# Mutating a nanobody against an Anaeromyxobacter immunity repressor

The starting design is a 119-residue nanobody (VHH) modelled on an immunity repressor protein from Anaeromyxobacter, whose sequence here may cover only one domain. Every structure and binding effect below is computed, not measured.

Target: MATKTKTQRDPRREELRRLGERVREHRRGRGMTQEALAEALDLSVAYVSLIERGGRNPPYTTVVAIARALGIPATRIVAED

Starting design: QVQLVESGGGLVQAGGTLKLSCAASGSSGIILRMAWYRQAPGKQRELVASISLSGSTKYADSVKGRFTISKDNAENTLYLRMNSLKPEDTAVYYCKALIYGRGSNYDYWGQGTQVTVSS

Computed backbone of the complex, before any changes:
């Protein structure tokens, strides 16, 4: 019998989800597609999509690059508000 | 209307240095990436170096260690510093910009600037 293990909510997973939402919100606010952001970062569209859905913990240098590409300070991506 | 204006080309002796500039103007979109390409007579246009909006750089193997791409974000100006120039670097150098606007990416090209390296 194959049973999918139910995982308790991981606080880090929730942080990544909110970080991803902030990236998506700022990207959309600038009128950019995921493809355009990927080009600005020299990253794949798939990787950008994963970040936005909370499926990746991007390294700090990637967070800074995202902020630079979106024309915002990194605090708007990493800070909880 | 987007305009890309290259400058800084010329005639230089082997071993010399040149600095190319490309000023981008008239864009209402977002410049996602800028690059230098070159085309020697009888050859296909080739990528020399590129720099993304986030600052990620790439170089052709033939120029690594000799050429440096950079940009001034405030001025929308792309630079290529070319050191240790060789006769093989003789070509027309073109500025390219990939610009995002209204849901699409568009490539724009400058008219080119001649670089001639004499032996």
């Amino acid at each position: 019998m194959a049973t999918k293990t139910k995982t308790q909510r991981d606080p880090r997973r929730e942080e990544l989800r909110r970080l991803g939402e902030r990236v998506r919100e700022h990207r959309r606010g600038r009128g950019m597609t995921q493809e355009a952001l990927a080009e600005a970062l020299d990253l794949s569209v798939a990787y950008v999509s994963l970040i936005e859905r909370g499926g990746r913990n991007p390294p700090y240098t990637t967070v800074v690059a995202i902020a630079r590409a979106l024309g915002i300070p990194a605090t708007r991506i990493v800070a909880e508000d | 209307q987007v305009q890309l204006v290259e400058s800084g080309g010329g005639l230089v002796q082997a071993g010399g240095t040149l600095k190319l500039s490309c000023a981008a103007s008239g864009s209402s979109g977002i410049i996602l990436r800028m690059a230098w390409y070159r085309q020697a007579p009888g050859k296909q246009r080739e990528l020399v170096a590129s720099i993304s909006l986030s600052g990620s750089t790439k170089y052709a193997d033939s120029v690594k260690g000799r050429f440096t791409i950079s940009k001034d974000n405030a001025e929308n100006t792309l630079y290529l510093r070319m050191n240790s120039l060789k006769p093989e670097d003789t070509a027309v150098y073109y500025c390219k910009a990939l610009i995002y606007g209204r849901g699409s990416n568009y490539d724009y090209w400058g008219q080119g600037t001649q670089v001639t390296v004499s032996s």

Residues are numbered sequentially along each chain, without an antibody numbering scheme.

All three CDRs gather around the target helix carrying A36, E39 and A40. In CDR1, L32 packs on those residues, I30 lies against target R30 and M32, and R33 forms salt bridges with target E39 and D42. In CDR2, S52, L53 and S54 hydrogen-bond to the backbone of target A40, while S56 and K58 engage target D42. In CDR3, L98 rests on target E39, and Y100 covers the target's G31–T33 loop and A36.

Each mutant is made from, and compared with, the working design, meaning the best one so far.

## S56L

The CDR2 mutation S56L ranks far worse than the starting design. Serine hydrogen-bonds to target D42 and packs against it, whereas the leucine mutant cannot be placed reliably. A larger, nonpolar side chain probably fits badly beside that carboxylate. S56 stays.

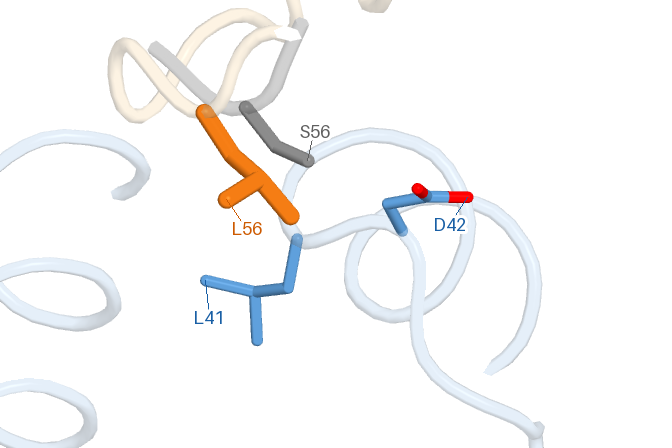
S56L beside target L41 and D42, with the old side chain in gray, the new one in orange and target residues in blue. Dashes in these pictures mark polar contacts in a single prediction; some don't hold up in repeat predictions, and the text doesn't count them.

## S52A, S56A and S104R

Together, S52A and S56A in CDR2 and S104R in CDR3 are predicted to improve binding. Binder position 52 gives up its hydrogen bond to the target A40 backbone, and position 56 its bond to target D42, leaving alanines that only graze the surface. Neither serine nor arginine at 104 makes a lasting contact. Elsewhere, binder K58 gains packing on target D42, and binder Y100 loses packing on target G31.

The hydroxyls are evidently dispensable in this combination, which suggests that S56L suffers from more than a lost hydrogen bond. No single mutation can be credited, and all three enter the working design.

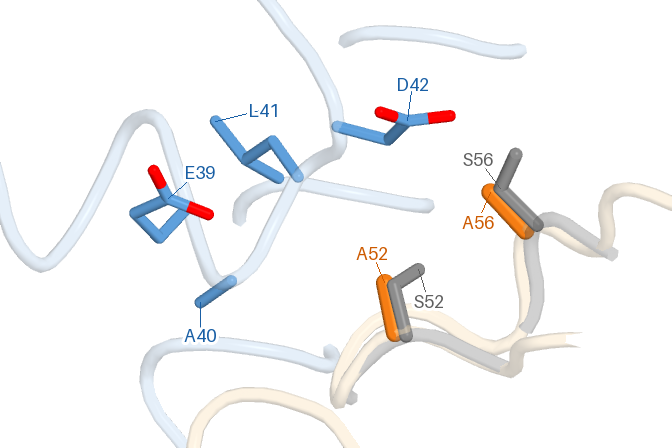
S52A and S56A next to target E39, A40, L41 and D42.

## L32A

With L32A in CDR1, predicted affinity falls sharply. Leucine lies across target A36, E39 and A40, and without it the model finds no dependable binding arrangement. The target's alanines offer a low, nonpolar patch that a lone methyl group probably cannot cover. L32 is retained.

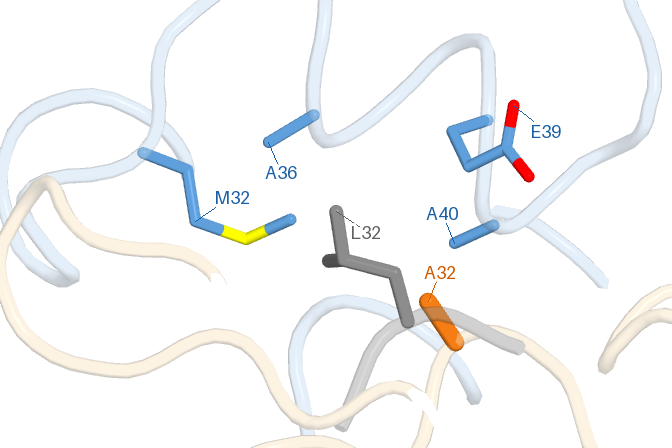
L32A with target M32, A36, E39 and A40.

## L32W

L32W also scores far below the working design. Leucine's packing on target A36, E39 and A40 gives way to an uncertain placement of the whole nanobody. Tryptophan is hydrophobic, but its rigid indole may be too large for this spot, so leucine remains.

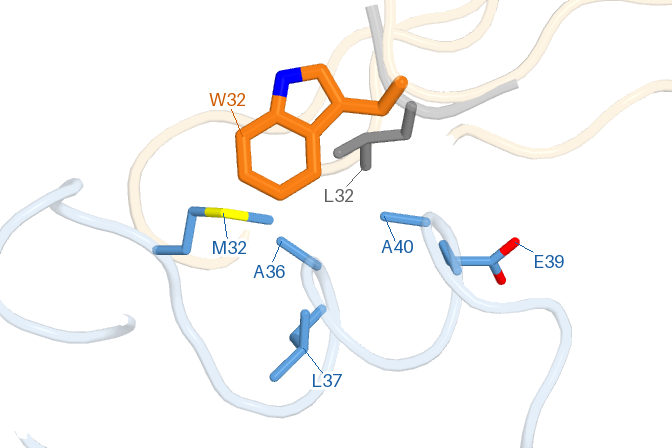
L32W, laid onto the earlier design's pose, with target M32, A36, L37, E39 and A40.

## K58R

The modelled interaction gets stronger with K58R in CDR2. Lysine packs on target D42 and forms a salt bridge with it, while arginine shows only the salt bridge. Its guanidinium group may pair with the carboxylate in a better geometry, although the contacts alone do not explain the gain. R58 is carried forward.

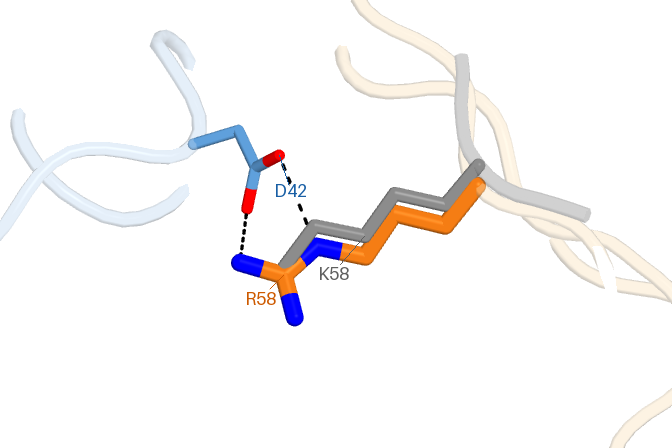
K58R facing target D42.

## I30W, L32N and Y100Q

The mutant combining I30W and L32N in CDR1 with Y100Q in CDR3 ranks far worse. In the working design, binder I30 touches target M32, L32 covers the helix, and Y100 hydrogen-bonds to the target G31 backbone while packing on M32, T33 and A36. The mutant has no trustworthy pose. Replacing leucine and an aromatic ring with polar amides plausibly strips away nonpolar packing, but those effects cannot be separated from the tryptophan's. None is kept.

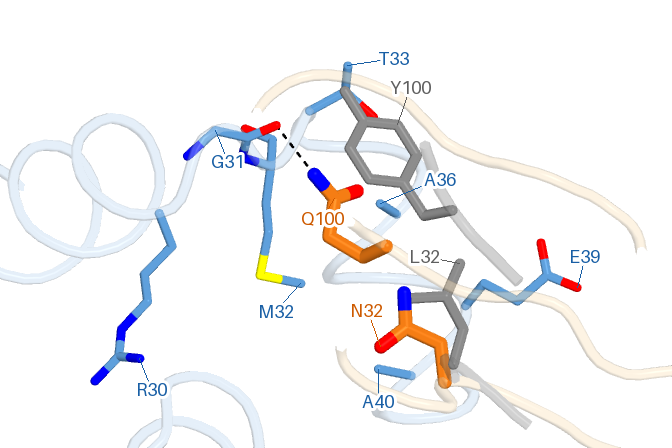
Y100Q and L32N near target R30–T33, A36, E39 and A40.

## L32A with R58 in place

Repeated on the working design that now carries R58, L32A again impairs predicted binding severely. This time there is a pose to inspect: alanine still touches target E39 and A40 but no longer reaches A36. Binder S54 also loses a hydrogen bond to the target A40 backbone, and binder Y100 stops packing on target T33. Leucine thus appears to help seat the other loops, and it stays.

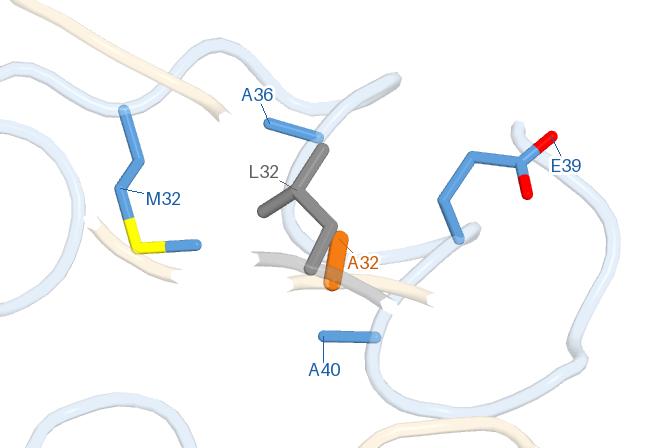
L32A in the R58 design, with target M32, A36, E39 and A40.

## R58K, G101R and N105Q

R58K in CDR2, combined with G101R and N105Q in CDR3, leaves predicted affinity about unchanged. Lysine preserves the salt bridge to target D42, and binder position 101 has no steady contact before or after. N105 brushes target A36 and E39, and Q105 extends that faint contact to E35. Binder Y100 gains a hydrogen bond to the target T33 backbone. Since arginine at 58 outranks lysine in the direct comparison, the CDR3 mutations may offset the reversal, though this is untested. The working design is unchanged.

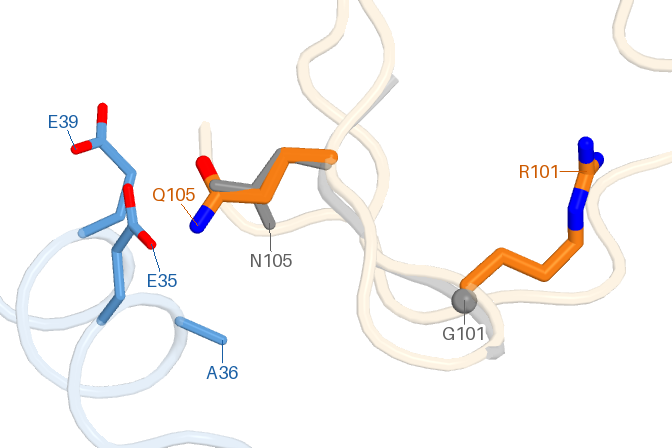
N105Q and G101R with target E35, A36 and E39.

## I30F, L32H and R33F

The modelled interaction becomes much weaker when CDR1 takes I30F, L32H and R33F together. The original residues pack on target M32 and the helix, with R33 bonding to the target E39 backbone and pairing with the charges of E39 and D42. No convincing complex emerges for the mutant. Phenylalanine cannot replace those polar interactions, but the loss of L32 could account for the result by itself. All three are discarded.

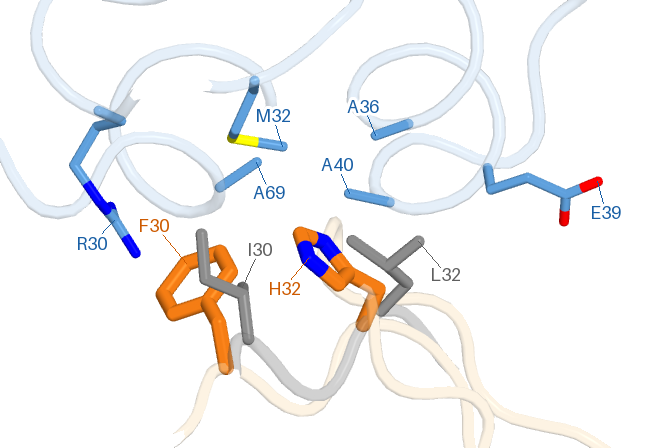
I30F and L32H, laid onto the earlier design's pose, with target R30, M32, A36, E39, A40 and A69.

## R102G

R102G in CDR3 ranks about level with the working design. Neither residue holds a steady contact with the target, which fits the indifference to losing a long, charged side chain. With no clear gain, R102 remains.

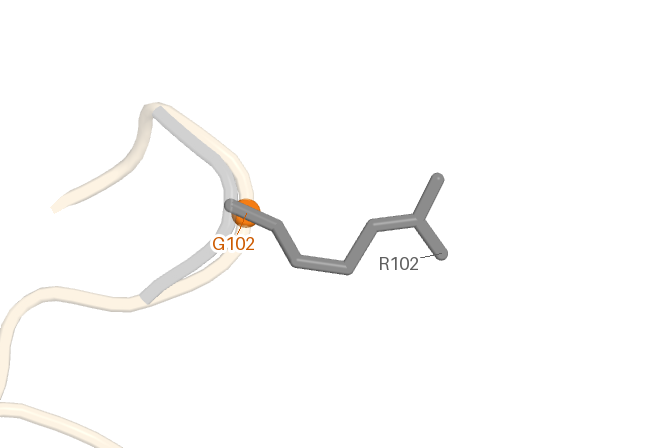
R102G, with no target residue close enough to be drawn.

## A52I

Predicted affinity drops steeply with A52I in CDR2. Alanine sits at the edge of contact with target E39 through D42, and the isoleucine mutant yields no reliable pose. Serine and alanine both fit here, so light contact probably does not mean spare room: a branched side chain may push CDR2 off the target backbone. A52 is kept.

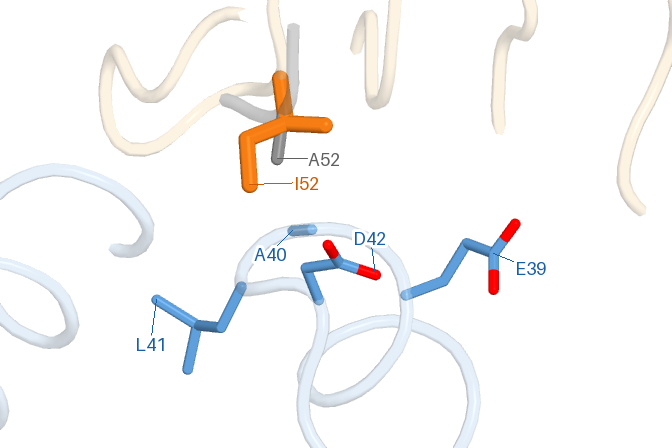
A52I against target E39, A40, L41 and D42.

## L53V

The CDR2 mutant L53V scores far below the working design. Yet valine, like leucine, packs on target A40 and A69 and keeps the main-chain hydrogen bond to A40, so the contacts do not explain the drop. The shorter side chain may fill the space less well, or its branching near the backbone may strain the loop. L53 stays.

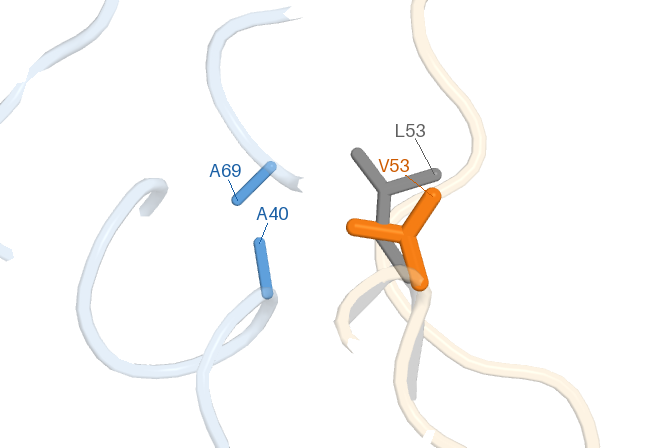
L53V with target A40 and A69.

## L32G

L32G is predicted to impair binding heavily. Glycine has no side chain to lay over target A36, E39 and A40, and the model cannot settle on a pose. As with alanine, lost packing is the likely cause, perhaps compounded by a more flexible CDR1. Leucine is retained.

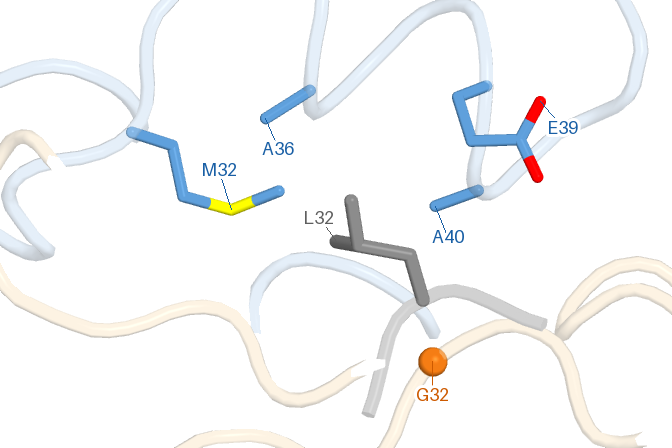
L32G near target M32, A36, E39 and A40.

## I30W, L32V and R58Q

Combining I30W and L32V in CDR1 with R58Q in CDR2 makes the modelled interaction far weaker. The original residues contact target M32, the helix face and D42, respectively, while the mutant's placement is uncertain. Tryptophan adds bulk, valine shortens the reach across the helix, and neutral glutamine cannot form a salt bridge. Any of these could contribute, and none is adopted.

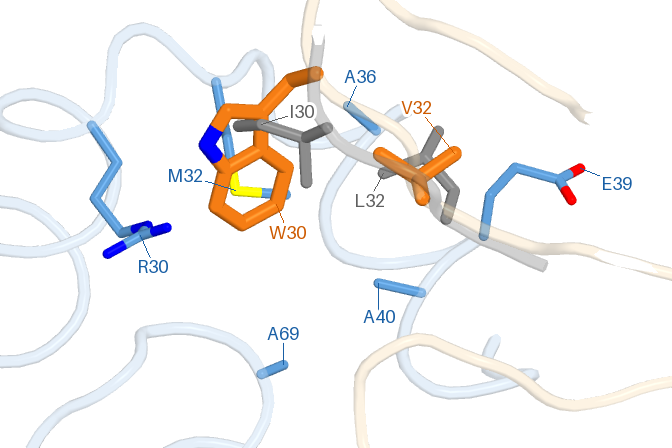
L32V and I30W with target R30, M32, A36, E39, A40 and A69.

## I30F

On its own, I30F in CDR1 ranks worse than the working design. Isoleucine packs on target M32, and phenylalanine keeps that contact while also reaching target R30. Touching more of the target brings no benefit here, for reasons the contacts do not reveal. The flat ring may simply fit less comfortably. I30 remains.

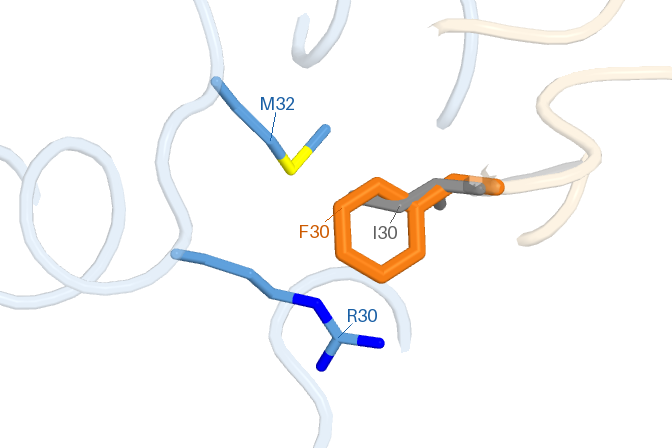
I30F beside target R30 and M32.

## L98T

Predicted affinity rises with L98T in CDR3. Threonine packs on target E39 just as leucine does, and binder Y100 regains its packing on target G31. A smaller, more polar residue may suit the glutamate's surroundings or let CDR3 settle more closely, although no new hydrogen bond appears. T98 joins the working design.

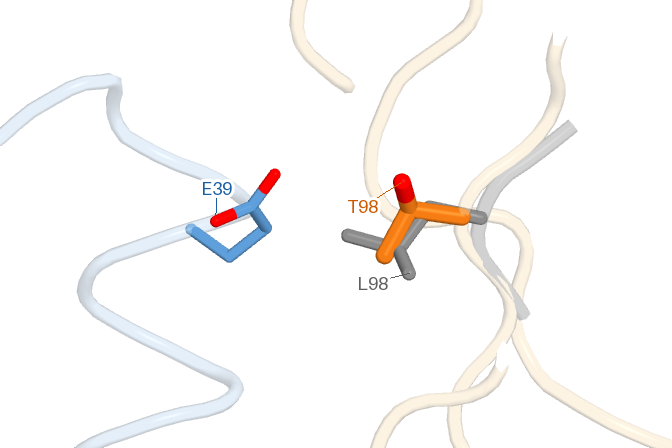
L98T next to target E39.

## R58K, T98A and Y100F

R58K in CDR2, with T98A and Y100F in CDR3, scores about the same as the working design. Lysine keeps the salt bridge to target D42 without arginine's packing there, and alanine still touches target E39. Phenylalanine covers target G31, M32, T33 and A36 but lacks tyrosine's hydrogen bond to the G31 backbone. Binder R33 also loses its bond to the target E39 backbone and its salt bridge with D42.

The level result suggests that the ring at 100 matters more than its hydroxyl, though the three mutations could mask one another. They are not carried forward.

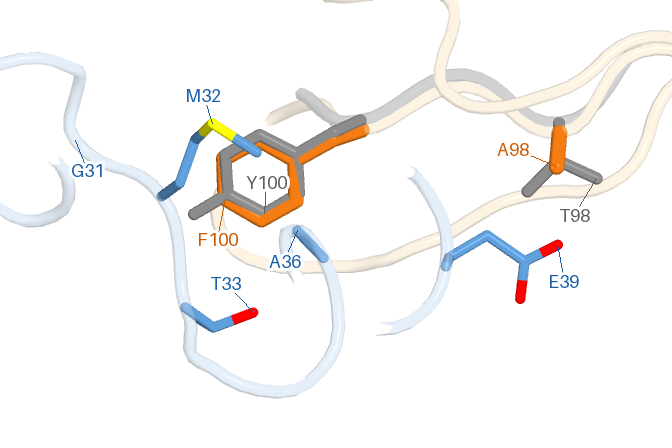
Y100F and T98A with target G31, M32, T33, A36 and E39.

## The final design

The best design overall carries S52A, S56A, K58R, L98T and S104R. It ranks far better than the starting design, and its predicted interface is moderately confident.

Final design: QVQLVESGGGLVQAGGTLKLSCAASGSSGIILRMAWYRQAPGKQRELVASIALSGATRYADSVKGRFTISKDNAENTLYLRMNSLKPEDTAVYYCKATIYGRGRNYDYWGQGTQVTVSS

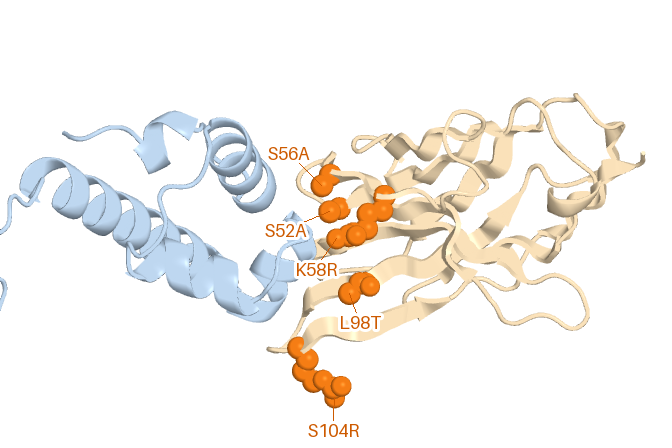
The whole final complex, with the target in pale blue, the binder in pale orange and side chains that differ from the start as orange spheres.

## What this target wants from a binder

The predictions favor leucine at binder position 32, covering target A36, E39 and A40, and at 53, against target A40 and A69. Glycine, alanine and tryptophan at 32 each cost heavily, as does valine at 53. Isoleucine is preferred to phenylalanine at 30, beside target M32.

Around this nonpolar core, the favored design keeps the main chain of binder L53 and S54 hydrogen-bonded to target A40, with S54 also packing on target L41 and A65 and bonding to R68. Positive charges meet the target's acids: binder R33 pairs with E39 and D42, and position 58 with D42, where arginine outranks lysine. The mutants never alter S54, and they alter R33 only in combination, so the case for these two rests mainly on their contacts.

Binder positions 52 and 56 appear to need small side chains, so avoid isoleucine at 52 and leucine at 56. Threonine is favored over leucine at 98, beside target E39. An aromatic ring at 100 suits the target's G31–T33 loop, though its hydroxyl may be optional. Binder positions 101, 102, 104 and 105 make little or no contact and look the most tolerant of further mutation.